The target is a cAMP-binding protein from Spirochaetia. The site considered here spans several β-strands, their connecting loops and neighbouring helices, and mixes hydrophobic and charged side chains.

Target sequence: MSLNIFEYVNNLATAWYKQGEAIFTQGEDSDGKMYFVSEGELSVSRQIEGADYTIATLGPGAFFGEMAILNRNPRSATIRVVSKHAKLGYIDEPMFLRISRNDPVFPFSLLKLILERTAEVEDAIADTRHKLHEMKSGGSSDPFSMT

The binder is an antibody Fv, starting as: VH: EVQLVESGGGLVQPGGSLRLSCAASGFLSAFFVYNWVRQAPGKGLEWVGEIKISSYDDTTHYAESVKGRFTISRDDSKNSLYLQMNSLKTEDTAVYYCARTPKVYPLGGSLLEGDDPWGQGTTVTVSS VL: DIVMTQTPLSLSVTPGQPASISCKSSQSLRVSSRRSALNWVLQKPGQSPQRLIYEASKRDSGVPDRFSGSGSGTDFTLKISRVEAEDVGVYYCMQNLSPLTFGQGTKLEIK

Predicted complex (target, then binder):
Amino acid sequence: MSLNIFEYVNNLATAWYKQGEAIFTQGEDSDGKMYFVSEGELSVSRQIEGADYTIATLGPGAFFGEMAILNRNPRSATIRVVSKHAKLGYIDEPMFLRISRNDPVFPFSLLKLILERTAEVEDAIADTRHKLHEMKSGGSSDPFSMT
Amino acid sequence: EVQLVESGGGLVQPGGSLRLSCAASGFLSAFFVYNWVRQAPGKGLEWVGEIKISSYDDTTHYAESVKGRFTISRDDSKNSLYLQMNSLKTEDTAVYYCARTPKVYPLGGSLLEGDDPWGQGTTVTVSS
Amino acid sequence: DIVMTQTPLSLSVTPGQPASISCKSSQSLRVSSRRSALNWVLQKPGQSPQRLIYEASKRDSGVPDRFSGSGSGTDFTLKISRVEAEDVGVYYCMQNLSPLTFGQGTKLEIK
């Protein structure tokens, strides 16, 4: 094993959160930080037409909030601790650039993760379209079972 | 490279106790599950138990065949895990390995690629 | 417990010929659309186990490319394209979706 990016990020500034705590809430102004899950499990939810929907679960090794470094839009989802506790690392743009200068494998590894997430989203979209097609032809499966 | 080294095996009588150690070359990490796995002579691999490391409370789970008799613990200052074995039976005779595996989540995991080593093993013989 | 079933349990192969080992799990090992929590582990004679394949198809560092893993969900295969003398040993499939469970092992020997 060459480089384990999680060992590098674990030496960064961290914060602890308790079960039920929100890291940030949909609609909040960005704090300019992206986050990295070191311990615990988090839910990603959105409020759509007055109802809350959990759209993903994050565990150790996940990044979120990276758009804060790329743009300044308000937070698009609520991130909440569902485990007993969570430990998160965080970085801002200056720290991201400093790490990247010192270890170019860091931004390369992050890019790999983003590309893998994109591929999995594309698979989920394709699966949903297939299930909808089956429902129209009289075969039935739940097109919303992807998570 | 991360390495795991088991020690503490030996000969013990039925009903006796023994404490195995697994020393890691680096820090014990909450990204992984640390496992004890054993192999009786001429047999396959059998999971014994696990510890999931947490800064608040570790969680442990055990195979039914050892539940109540074996306890897994750790000491961060020594980067070590322990398997305390009590009320030993002849069927506990085996080579004991420690091994780590990544915690598994749909989002995560791909940054946990890398070596997941097994130790060299330590032999426990339970005999009269 | 997730039960892992390997076939065959013993395999005798002429050097240079391919080998194939099957592993079935009692439950889906799928973590996500592209990832399954299935590993292949080799124990060479007199040695401790060592992982060859993780996430069903990814080779560990230093593992020759003649080893390949495939499958998803409940059905998995390890293939060796050209068996060499150093490949002798017992191959186990192992799941890590829940507390570890192993297949019975497949002993690979050279004819």
């Amino acid at each position: 094993m060459s480089l384990n990016i999680f060992e590098y990020v674990n030496n960064l500034a961290t914060a602890w959160y308790k079960q039920g705590e929100a890291i940030f809430t949909q609609g909040e102004d960005s704090d300019g930080k992206m986050y990295f899950v070191s311990e615990g499990e988090l839910s990603v939810s959105r409020q759509i037409e007055g109802a809350d929907y959990t759209i993903a679960t994050l565990g150790p090794g996940a990044f979120f909030g990276e758009m804060a470094i790329l743009n300044r839009n308000p937070r698009s989802a609520t991130i909440r601790v569902v485990s007993k506790h969570a430990k998160l690392g965080y970085i801002d743009e200056p720290m991201f650039l400093r790490i990247s200068r010192n270890d170019p494998v860091f931004p390369f590894s992050l890019l790999k993760l983003i590309l893998e997430r994109t591929a999995e989203v594309e698979d989920a979209i394709a699966d949903t379209r297939h299930k909808l097609h089956e429902m129209k032809s009289g075969g039935s499966s739940d097109p919303f079972s992807m998570t | 490279e991360v390495q795991l080294v088991e020690s503490g095996g030996g000969l013990v009588q039925p009903g006796g106790s023994l404490r195995l150690s697994c020393a890691a070359s680096g820090f014990l990490s909450a990204f992984f599950v640390y496992n004890w796995v054993r192999q009786a002579p001429g047999k396959g691999l059998e999971w014994v138990g696990e510890i999931k490391i947490s800064s608040y409370d570790d969680t442990t789970h055990y195979a039914e065949s050892v539940k109540g008799r074996f306890t897994i613990s750790r000491d961060d200052s020594k980067n070590s895990l322990y398997l305390q074995m009590n009320s030993l039976k002849t069927e506990d005779t085996a080579v004991y390995y420690c091994a780590r595996t990544p915690k598994v989540y749909p989002l995560g995991g791909s940054l946990l690629e890398g070596d997941d080593p097994w130790g060299q093993g330590t032999t426990v013989t339970v005999s009269s | 417990d997730i039960v892992m079933t390997q076939t065959p349990l013993s395999l005798s192969v002429t050097p240079g010929q391919p080998a194939s080992i099957s592993c079935k799990s009692s439950q889906s090992l799928r973590v996500s659309s592209r990832r399954s929590a299935l590993n292949w582990v080799l124990q060479k004679p007199g040695q401790s186990p060592q992982r060859l394949i993780y996430e069903a198809s990814k080779r560990d560092s230093g593992v020759p490319d003649r080893f390949s893993g495939s499958g998803s969900g409940t059905d998995f295969t390890l293939k060796i394209s050209r068996v060499e003398a150093e490949d002798v040993g017992v191959y186990y499939c192992m799941q890590n979706l829940s507390p570890l469970t192993f297949g019975q092992g497949t002993k690979l020997e050279i004819k």

Residues are numbered sequentially along each chain; those marked heavy or light belong to the antibody, and the rest to the target. All structures and effects on binding are computed, so they are plausible estimates rather than measurements. Each mutant is compared with the baseline, the best design so far. At first this is the starting Fv, which cannot be placed reliably on the target.

Heavy S55Y + S110Y + D115F lowers predicted affinity. The mutations put one aromatic ring in CDR-H2 and two in CDR-H3, replacing small polar or acidic side chains. Rings offer more surface to bury, but no dependable binding mode emerges, so no contacts explain the loss.

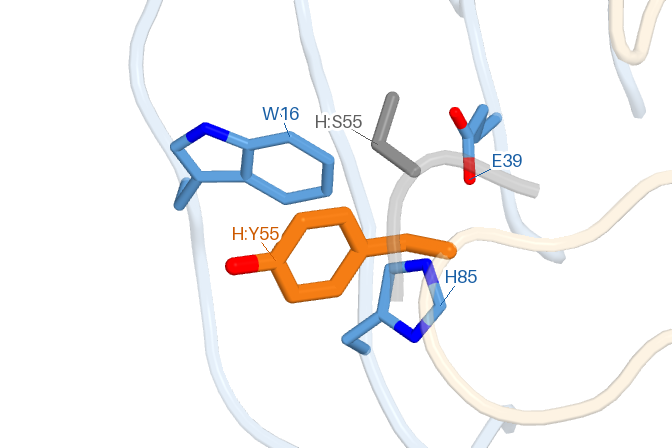
Heavy S55Y beside target W16, E39 and H85, with the old side chain gray, the new one orange and target residues blue. Throughout, dashed lines are the polar contacts of just the one model drawn; the description keeps to bonds found in a majority of the models.

With heavy S55G + Y56D, predicted binding is weaker. CDR-H2 gains a flexible glycine and trades a ring for a negative charge. The placement of the Fv remains uncertain, leaving the cause open.

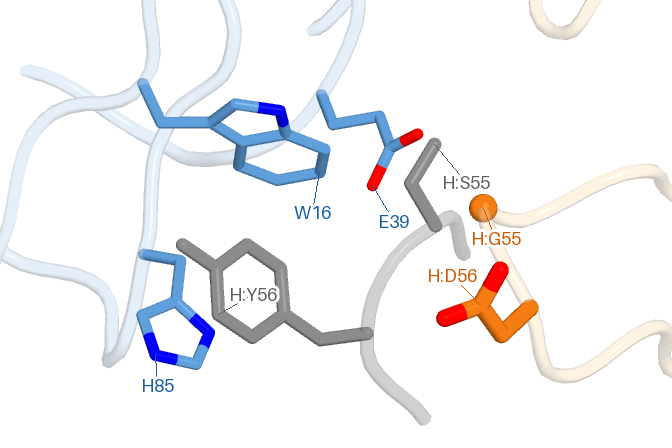
Heavy S55G + Y56D with target W16, E39 and H85.

Heavy G108L + S110W gives lower predicted affinity. Two small CDR-H3 residues become bulky and hydrophobic, yet the added bulk does not settle the antibody on the target.

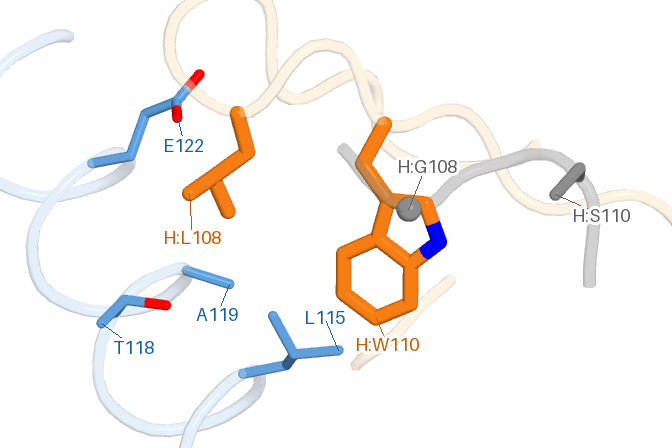
Heavy G108L + S110W near target L115, T118, A119 and E122, with the old binder superposed on the new pose.

For heavy F31I + S55R, predicted binding weakens. CDR-H1 exchanges a ring for a branched chain and CDR-H2 acquires a long cation, with no trustworthy interface to interpret before or after.

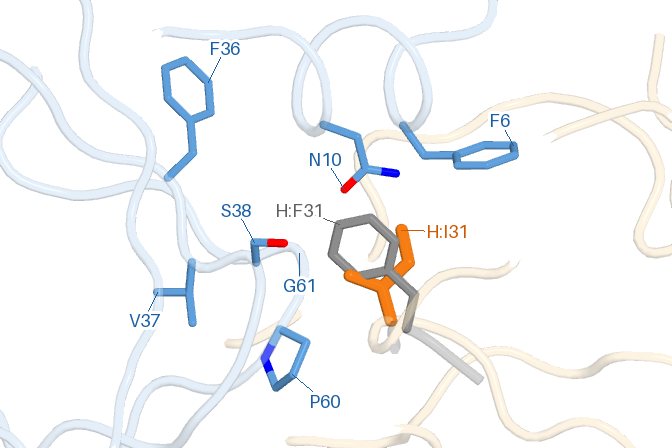
Heavy F31I among target F6, F36, S38 and P60.

Heavy S55G + G108I has lower predicted affinity. Adding a glycine should loosen CDR-H2 and removing one should restrict CDR-H3, but the complex stays ill defined. The starting Fv is still the baseline.

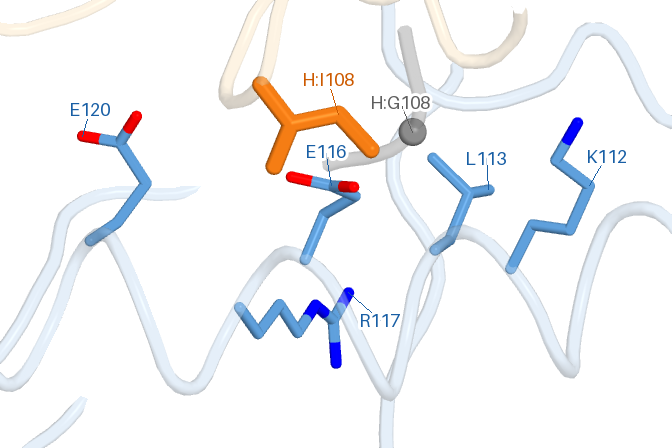
Heavy G108I near target L113, E116 and R117, with the old binder superposed on the new pose.

Heavy L107F + light S33Y strengthens predicted binding and becomes the baseline. A defined interface now appears. In CDR-H3, heavy F107 lies against strand residues A56 and L58 and the helical R117. In CDR-L1, light Y33 rests on A124 and D127 while its backbone hydrogen-bonds to E120. The two rings plausibly anchor neighbouring patches with their broad faces, although their contributions cannot be separated.

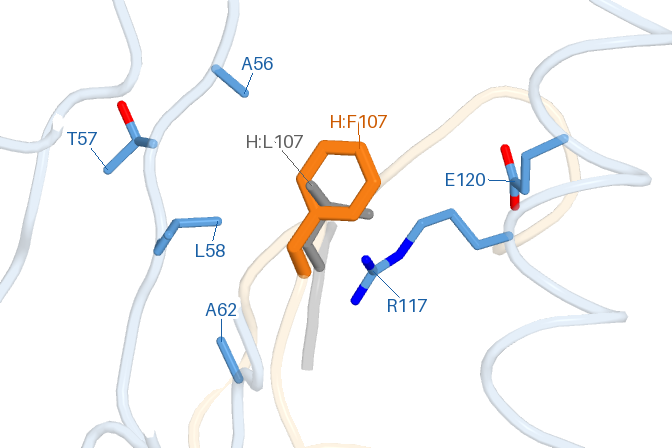
Heavy L107F with target A56, T57, L58 and R117.

Predicted affinity for heavy S54T + light S32V is far lower. In the baseline, heavy S54 in CDR-H2 hydrogen-bonds to E39 and light S32 in CDR-L1 to E120; the mutant has no reliable placement. Valine lacks the hydroxyl that serine offers a carboxylate, whereas threonine keeps it but adds a methyl group. A lost bond, crowding or both could be responsible.

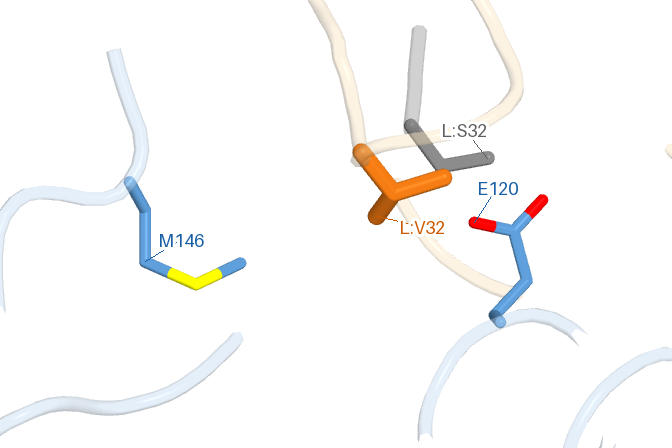
Light S32V beside target E120 and M146.

Heavy E113W + light Y33R weakens predicted binding. The mutations remove the salt bridge from heavy E113 in CDR-H3 to K112 and the ring lying on A124 and D127, and the binding mode becomes uncertain. Arginine might seem suited to this acidic helix, but matching charge does not suffice in this pair.

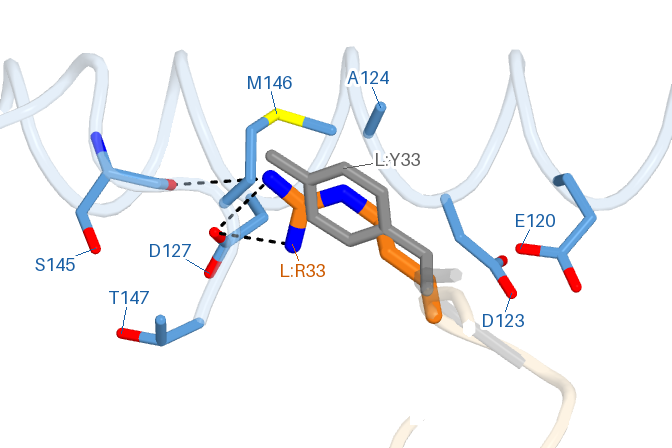
Light Y33R with target E120, D123, A124 and D127.

With heavy P106S + heavy S110I + light S36T, predicted affinity is higher, and all three mutations enter the baseline. In CDR-H3, heavy P106 only grazes T57. Serine, which has the backbone NH and hydroxyl that proline lacks, hydrogen-bonds to both the backbone and side chain of T57. Heavy S110 has no persistent partner, whereas isoleucine nestles against F63, F106, S109 and L110 and pairs its backbone with that of G61. Light residue 36, in CDR-L1, makes no lasting contact in either form.

Nearby, heavy Y105 gains contact with T57 and L58, and heavy F107 forms a main-chain hydrogen bond with T57. Heavy F31 leaves V9, and heavy E113 loses its bridge to K112. Better backbone pairing and hydrophobic burial probably outweigh these losses, though no single mutation can be credited.

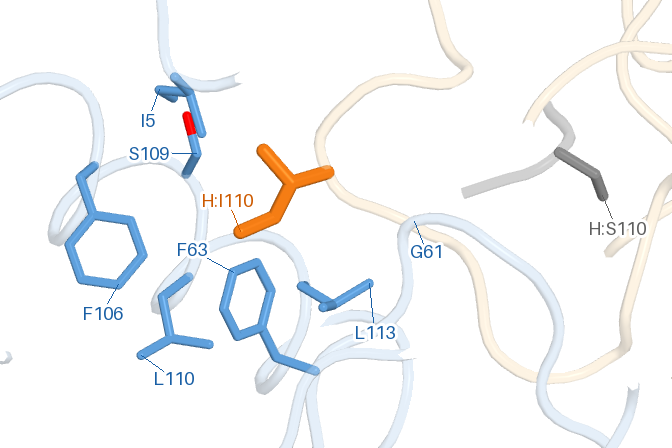
Heavy S110I among target G61, F63, F106, S109 and L110, with the old binder superposed on the new pose.

Heavy Y105F + E113D + D116G, all in CDR-H3, leaves predicted affinity about the same, and the baseline stands. Phenylalanine gives up the tyrosine's hydrogen bond to E41 but still covers E41 and T57 through P60. The shorter heavy D113 escapes the like charge of E116, heavy residue 116 has no steady partner either way, and heavy S54 gains a hydrogen bond to E39. These changes may be minor or may cancel.

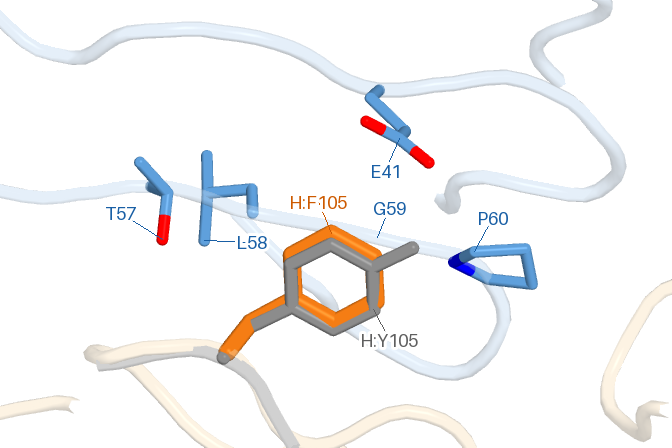
Heavy Y105F with target E41 and T57 through P60.

Predicted binding for heavy Y105F + E113D is essentially unchanged, and the pair is not kept. The ring retains its seat without the bond to E41, while heavy D113 this time stays near E116. The tyrosine hydroxyl thus appears dispensable, and shortening the acid does not reliably separate the two negative charges.

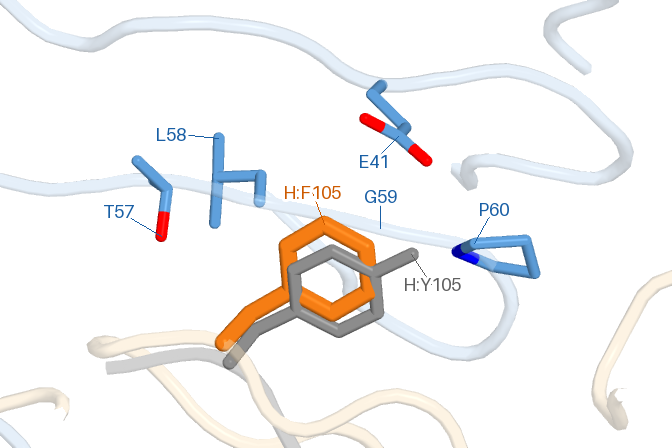
Heavy Y105F beside target E41, T57, L58, G59 and P60.

Heavy Y105F + I110L yields similar predicted affinity, so the baseline holds. Heavy F105 behaves as before. Leucine preserves the backbone bond to G61 and contact with F63 and S109, but not with F106 or L110. Elsewhere, light R30 gains a hydrogen bond to the backbone of T147. Either branched side chain seems acceptable at heavy position 110.

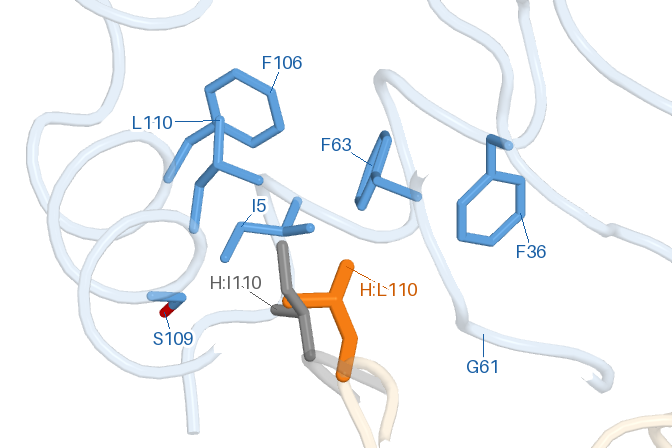
Heavy I110L among target G61, F63, F106, S109 and L110.

Heavy P102I + Y105F raises predicted affinity, and both mutations are carried forward. Heavy F105 again keeps the ring contacts and loses the bond to E41, while heavy residue 102, near the start of CDR-H3, has no stable target contact before or after. The contacts therefore do not explain the gain. Since the other mutants carrying heavy Y105F are neutral, replacing the proline may help by altering the loop's shape, but that mutation is never tested alone.

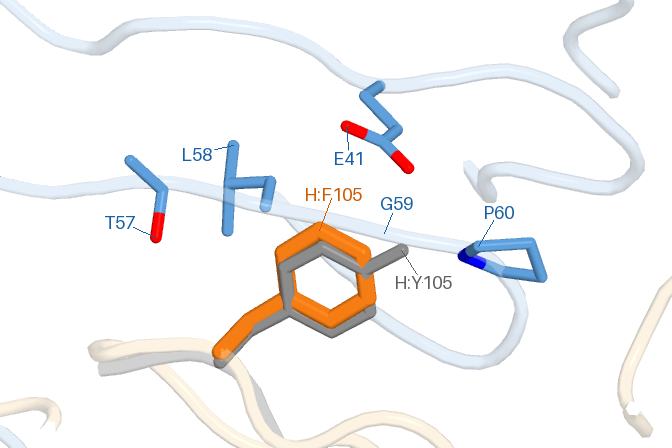
Heavy Y105F against target E41 and the T57 to P60 segment.

With heavy F105Q + heavy F107R + light Y33R, predicted binding is much weaker. Heavy Q105 hydrogen-bonds to the backbone of G59 and P60, but of the ring's broad footprint it retains only G59. Heavy R107 still meets A56 and R117, now setting like charges together, and loses L58 and the main-chain bond to T57. Light R33 stays against D123 and A124 and forms a salt bridge with D127, but loses the backbone bond to E120. Heavy S106 also sheds part of its bonding to T57, and heavy F31 shifts from F36 to G61. The new polar contacts apparently cannot replace the rings and the backbone pairing they may support.

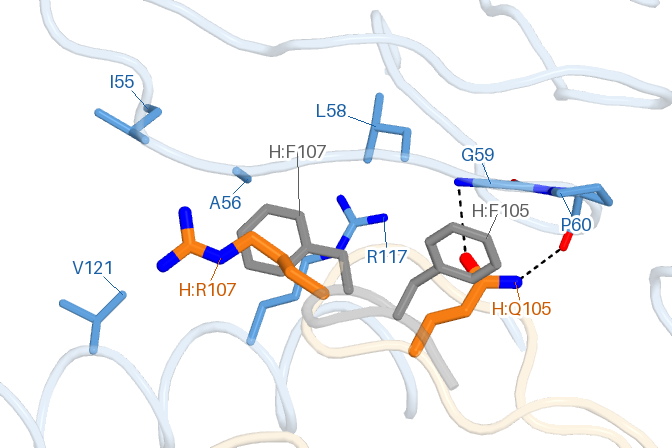
Heavy F105Q + F107R with target A56, L58, G59, P60 and R117.

Heavy F107W + light Y33D makes predicted affinity far lower. The baseline's ring contacts around L58 and A124 give way to a complex that cannot be modelled with confidence. Tryptophan may be too large for the space between strand and helix, and aspartate may be repelled by D123 and D127; either could account for the loss.

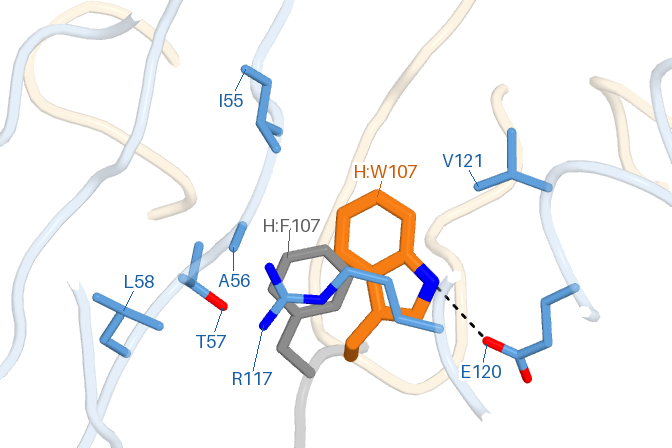
Heavy F107W among target A56, T57, L58, R117 and V121.

The best design carries heavy P102I + Y105F + P106S + L107F + S110I and light S33Y + S36T. Its predicted binding is far stronger than that of the starting Fv, and its interface is modelled with moderate confidence.

Final sequence: VH: EVQLVESGGGLVQPGGSLRLSCAASGFLSAFFVYNWVRQAPGKGLEWVGEIKISSYDDTTHYAESVKGRFTISRDDSKNSLYLQMNSLKTEDTAVYYCARTIKVFSFGGILLEGDDPWGQGTTVTVSS VL: DIVMTQTPLSLSVTPGQPASISCKSSQSLRVSYRRTALNWVLQKPGQSPQRLIYEASKRDSGVPDRFSGSGSGTDFTLKISRVEAEDVGVYYCMQNLSPLTFGQGTKLEIK

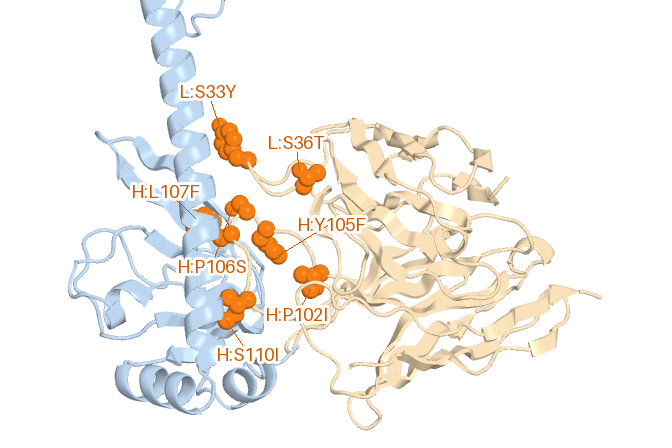
The final complex, with the target pale blue, the binder pale orange and side chains that differ from the start as orange spheres.

Against this target, the predictions favor a CDR-H3 that follows A56 through G61, combining backbone hydrogen bonds with hydrophobic contact. This suggests phenylalanine or tyrosine at heavy 105, serine at heavy 106, phenylalanine at heavy 107, and isoleucine or leucine at heavy 110, with isoleucine at heavy 102 as possible indirect support. On the acidic helix, they favor a hydroxyl at light 32 and tyrosine at light 33, beside the salt bridge from light R34 to D123. Retained residues complete the modelled interface: heavy F31 and L111 meet F6, heavy Y56 lies against W16 and H85, and heavy D57 and K103 pair with K84 and E41, respectively.

The predictions disfavor exchanging the interface rings for charged or polar chains, enlarging heavy 107, and removing the hydroxyl that faces E120. Because every mutant combines mutations, these preferences are firmer as a pattern than at any single position.